Interviewer: How does a small helical protein grip a surface where aromatic and aliphatic patches lie among charged side chains? That is the problem posed by small ribosomal subunit protein uS3 from Pediococcus pentosaceus.

The target sequence: MGQKVNPNGFRVGVIRDWQAKWYADKDFSKFLAEDIKIREFIAKQLTDASVSTVEIERAANRVNISIHTAKPGMVIGKGGSEVEKLRNQLNQLTGKRVHINIVEIKKPDLEAKLVGENIAAQLEGRVAFRRAMKQAMQRSMRSGAKGIKTQVAGRLNGADMSRVERYSEGKVPLHTLRADVDYAWVEARTTYGQLGVKTWIYRGEILPEVKDAKKNSKEQGGK

The starting 68-residue minibinder: DERFLRRIFRESKRHYRRLRRRYSRREARILLRRFMERKLERFPDREQRRNSIFFDSFFDAVFDFMRR

Designer: It has to cover the greasy patches while accommodating the charges. All the structures and binding outcomes we discuss are computed, and none is measured.

Interviewer: Is the binder mutation D60N deleterious or advantageous?

Designer: It is predicted to be advantageous. In helix 3, D60 forms a salt bridge with target R39 but sits near the target's acidic D35. Asparagine gives up the bridge, hydrogen-bonds to D35 and keeps a bond to the target's I56 backbone as the pose shifts. Relieving repulsion probably outweighs the lost bridge. This candidate becomes the parent sequence, the basis for further mutations and comparisons.

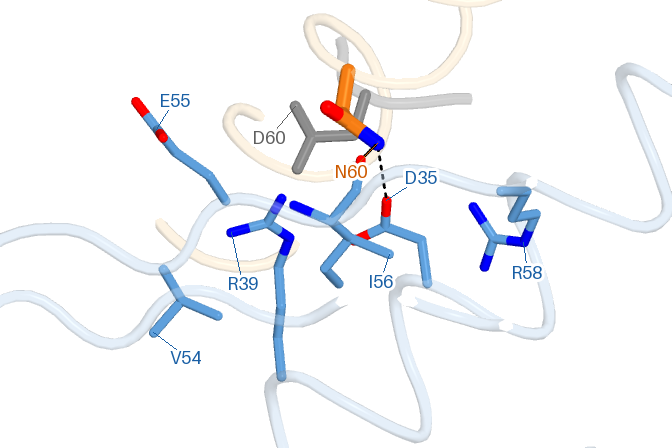
D60N, with the old side chain gray, the new one orange, and target residues including D35, R39 and I56 blue. Here and below, any dashes link polar atoms that lie close in one sampled model; the discussion ignores those that don't recur across predictions.

Interviewer: Is R34F/I53D an upgrade or a downgrade?

Designer: A large predicted downgrade. R34 in helix 2 bonds to the target's L174 backbone, while I53 in helix 3 rests against target I36, R39 and E40. The candidate cannot be placed reliably, so its contacts are unknown. Losing a hydrogen-bond donor or putting an acid beside E40 could each hurt.

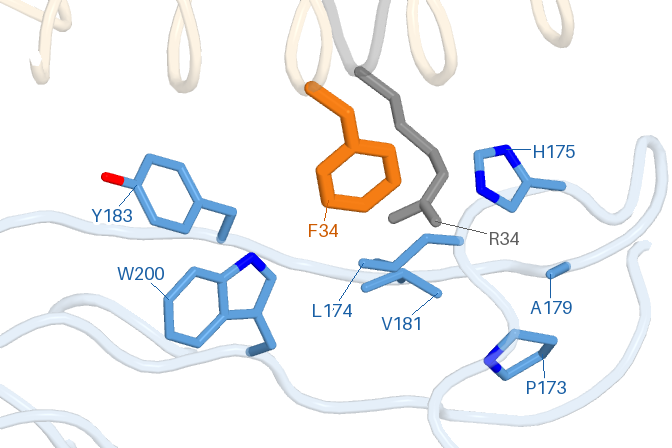
R34F near target L174, H175 and V181.

Interviewer: Would dropping Y23F/Q48S/A61L/D64N mean missing a better binder?

Designer: Yes, predicted binding improves, and this becomes the parent sequence. In helix 3, L61 reaches target F31 as well as F28 and L32, and N64 gains a bond to the target's I56 backbone. In the loops, F23 retains tyrosine's contacts with target I206, L207 and P208, while S48 leaves target F10 and grazes W185. Fuller packing and the new bond may help, but the pose shifts and no mutation is isolated.

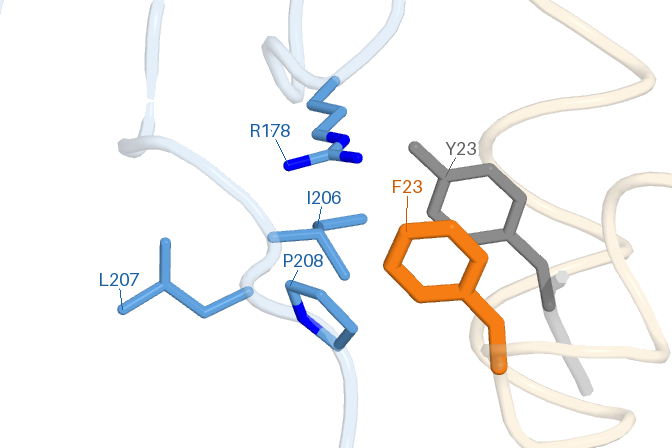
Y23F beside target R178, I206, L207 and P208.

Interviewer: Any binding benefit from E47W/N60H?

Designer: None; it is a large predicted liability. Tryptophan at loop position 47 trades a salt bridge with target K198 for contact with F10 and a backbone hydrogen bond to W185. H60 keeps the bond to target I56 and also touches E55. The pose shifts, perhaps to accommodate the bulk, but the contacts don't explain so large a loss.

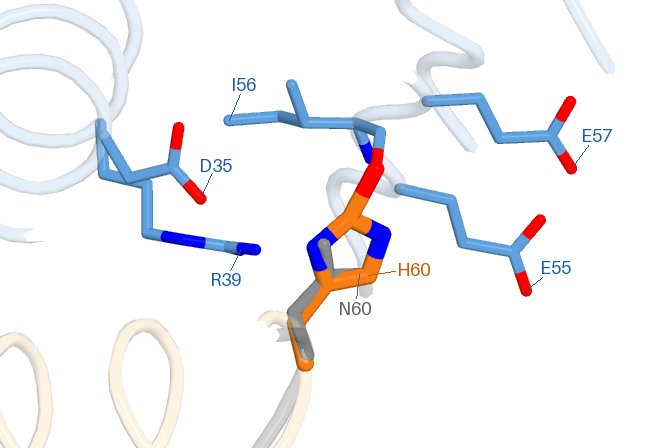
N60H among target D35, R39, E55 and I56.

Interviewer: Which way does F23Y/E27Q/S48E/L61I shift affinity?

Designer: Downward, in the prediction. Y23 keeps the same partners, Q27 bonds to the target backbone at L207 and E209, E48 bonds to target Y183, and I61 adds target D35. However, binder E47 loses its hold on target W185 and K198. That loss, or isoleucine's poorer fit in a helix, may outweigh the gains.

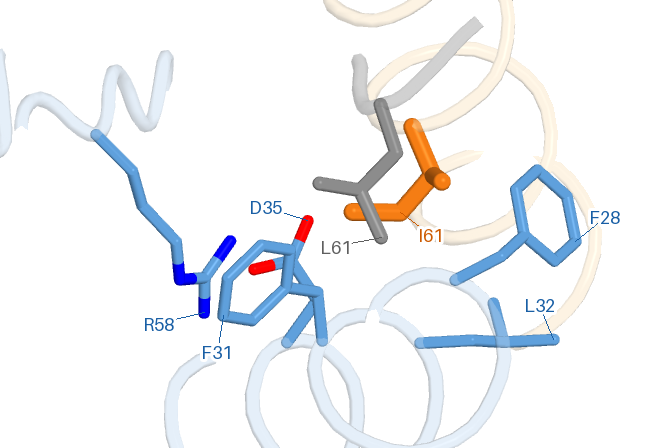
L61I against target F28, F31, L32 and D35.

Interviewer: I'm curious whether R21H/D45Y holds the target more firmly than the parent sequence does.

Designer: More firmly, as modelled, and both mutations carry forward. R21 in helix 1 only brushes the target's tail, and histidine finds no lasting partner. Loop residue 45 skims target F10 before and after. These contacts don't explain the gain. It may be indirect, since binder E37 and E47 now engage target Y183.

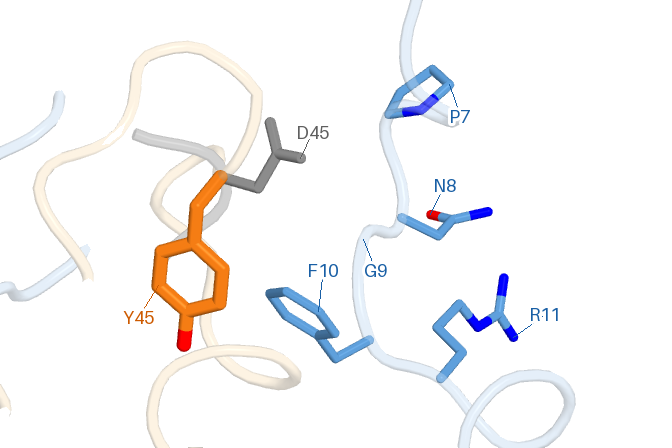
D45Y near target N8, F10 and R11.

Interviewer: Is E27Q alone harmful or helpful?

Designer: Slightly helpful to predicted binding, so it joins the parent sequence. In helix 2, E27 lies near the target's acidic E209. Glutamine removes that like-charge pairing, stays against target I206 and bonds to the L207 backbone, which plausibly explains the gain. Its earlier appearance in a losing combination shows how grouped mutations can hide a useful one.

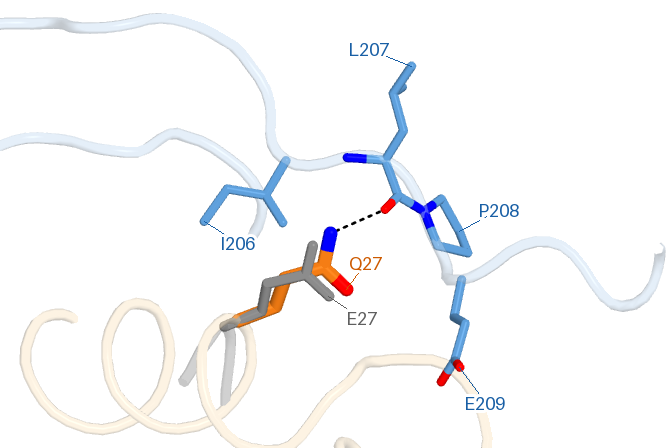
E27Q beside target I206, L207, P208 and E209.

Interviewer: Is the reversal H21R a step up or down?

Designer: Neither; it is a predicted sideways move, and H21 stays. Histidine has no stable contact, while arginine comes near the target's positively charged K214. This indifference suggests that D45Y matters more in the earlier pair.

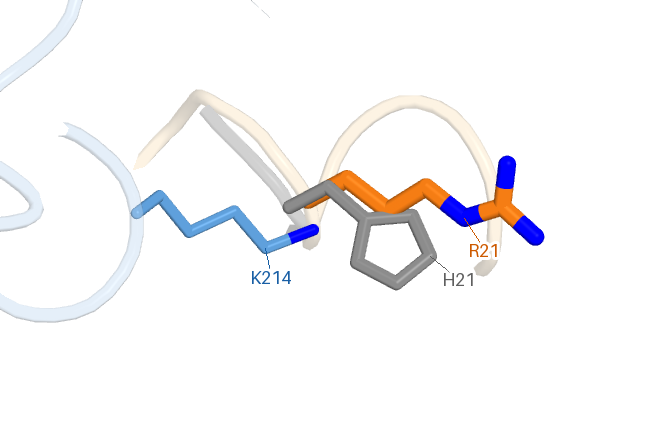
H21R with target K214.

Interviewer: If I leave out R49L, am I missing a better binder?

Designer: No, predicted binding falls sharply. R49 in helix 3 forms a salt bridge with target E187 and lies against R189, despite their like charges. Leucine makes no lasting contact, and the pose shifts, with binder E37 and E47 losing target Y183. The bridge probably anchors this region.

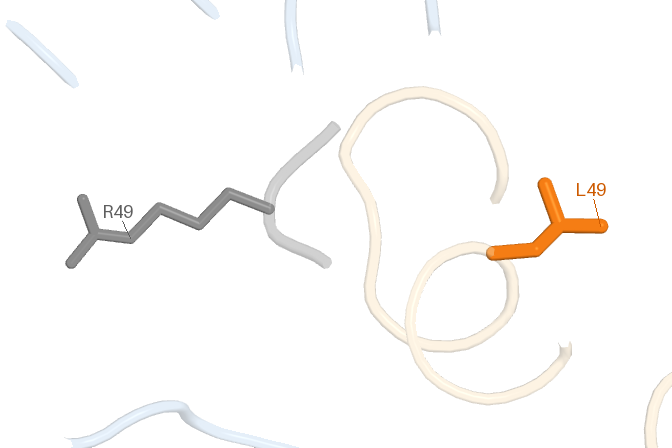
R49L, with the old binder laid onto the new pose and no target residue close enough to draw.

Interviewer: Does R49L/N51A bring any benefit?

Designer: None; it is a predicted liability. L49 again loses the bridge and only grazes target W185. Position 51, also in helix 3, goes from no stable contact to brushing target F10. The penalty is milder than for R49L alone, though the contacts don't show why.

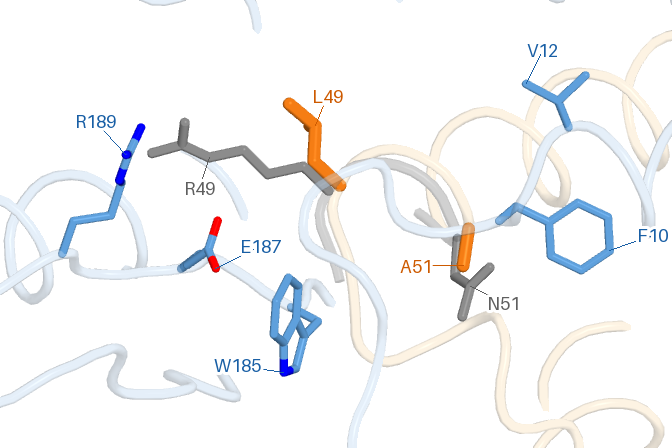
R49L/N51A with target F10, W185, E187 and R189.

Interviewer: Predict the direction in which E47I moves affinity.

Designer: Affinity is expected to drop. Isoleucine still lies against target W185 and K198 and adds G196, but it cannot make glutamate's hydrogen bond to Y183, and the pose shifts. Hydrophobic contact alone seems a poor substitute here.

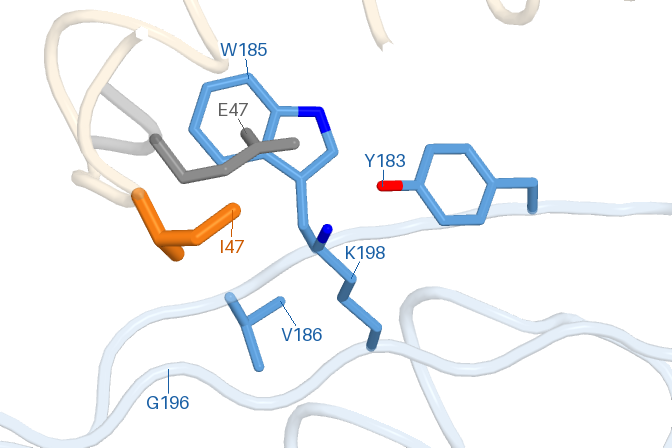
E47I among target Y183, W185, G196 and K198.

Interviewer: I'd like to know whether F58V leaves the target more firmly bound.

Designer: Slightly less firmly, by prediction. F58 in helix 3 meets target F28, whereas valine touches target W18 and L32. Binder F54 also loses L32, and binder V62 loses F28, so the larger ring may help seat its neighbours.

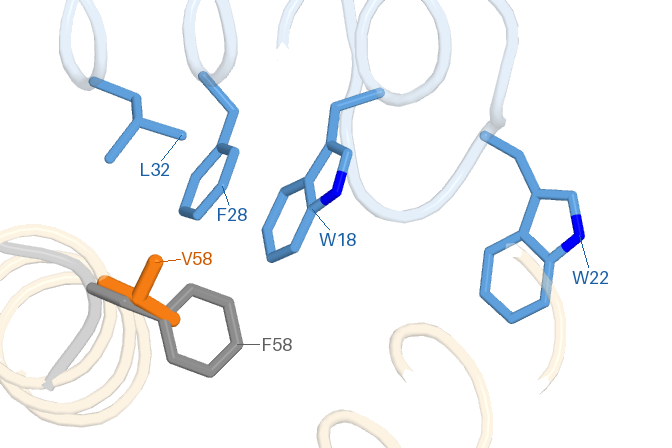
F58V near target W18, W22, F28 and L32.

Interviewer: Is R6T/R49E/R50I/V62Y deleterious or beneficial?

Designer: It is predicted to be strongly deleterious. In the parent sequence, R6 touches target W22, R49 pairs with target E187, V62 meets target F28, and R50 has no regular partner. No trustworthy arrangement emerges for the candidate. An acid facing E187 is a plausible culprit, but the four effects cannot be separated.

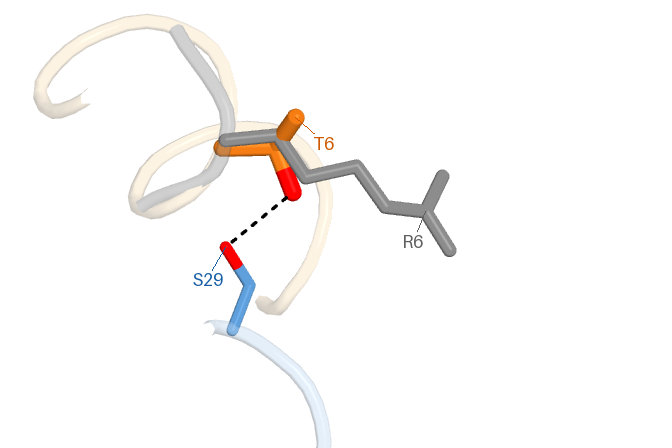
R6T near target S29, with the old binder laid onto the new pose.

Interviewer: Is E47G/R49I an upgrade or a downgrade?

Designer: A predicted downgrade. The hydrogen bond to target Y183 and the bridge to E187 disappear, and both new residues merely skim target W185. This fits the earlier signs that these positions favor polar partners.

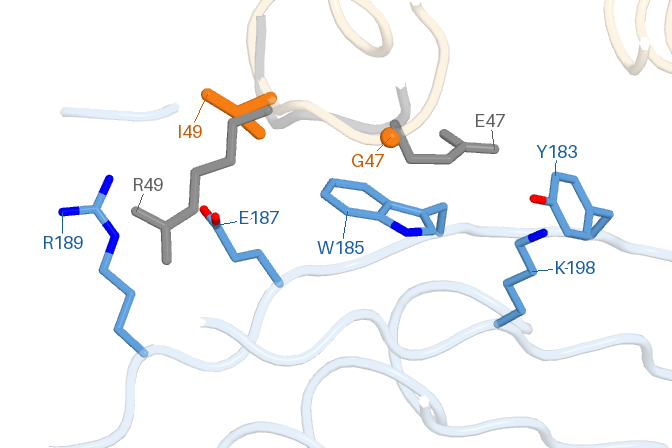
E47G/R49I with target Y183, W185, E187 and K198.

Interviewer: Which candidate is best overall?

Designer: The one carrying R21H/Y23F/E27Q/D45Y/Q48S/D60N/A61L/D64N. Its predicted binding is far better than the starting design's, with moderate confidence in the modelled interface.

Its sequence: DERFLRRIFRESKRHYRRLRHRFSRRQARILLRRFMERKLERFPYRESRRNSIFFDSFFNLVFNFMRR

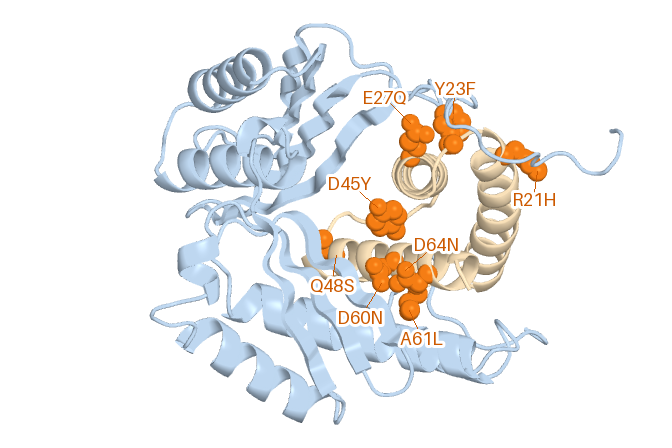
The whole final complex, with the target pale blue, the binder pale orange and side chains that differ from the start as orange spheres.

Interviewer: What does this target want from a binder?

Designer: The predictions favor two hydrophobic patches with well-matched polar edges. In helix 3, binder I53, F54, F58, L61 and V62 cover target F28, F31, L32 and I36, with phenylalanine slightly preferred to valine at 58. Binder F23, I30 and L31 gather around target I206.

At the edges, they favor neutral amides at binder positions 27 and 60, which bond to the target backbone without repelling nearby acids. Binder N64 and R34 also reach the backbone, though neither is tested alone, and Y45 seems useful for unclear reasons. Charged side chains are favored where they have a partner: R49 with target E187, and E47 with target Y183.

They argue against acids facing target D35 or E209, and against replacing the polar anchors at binder positions 47 and 49 with greasy side chains.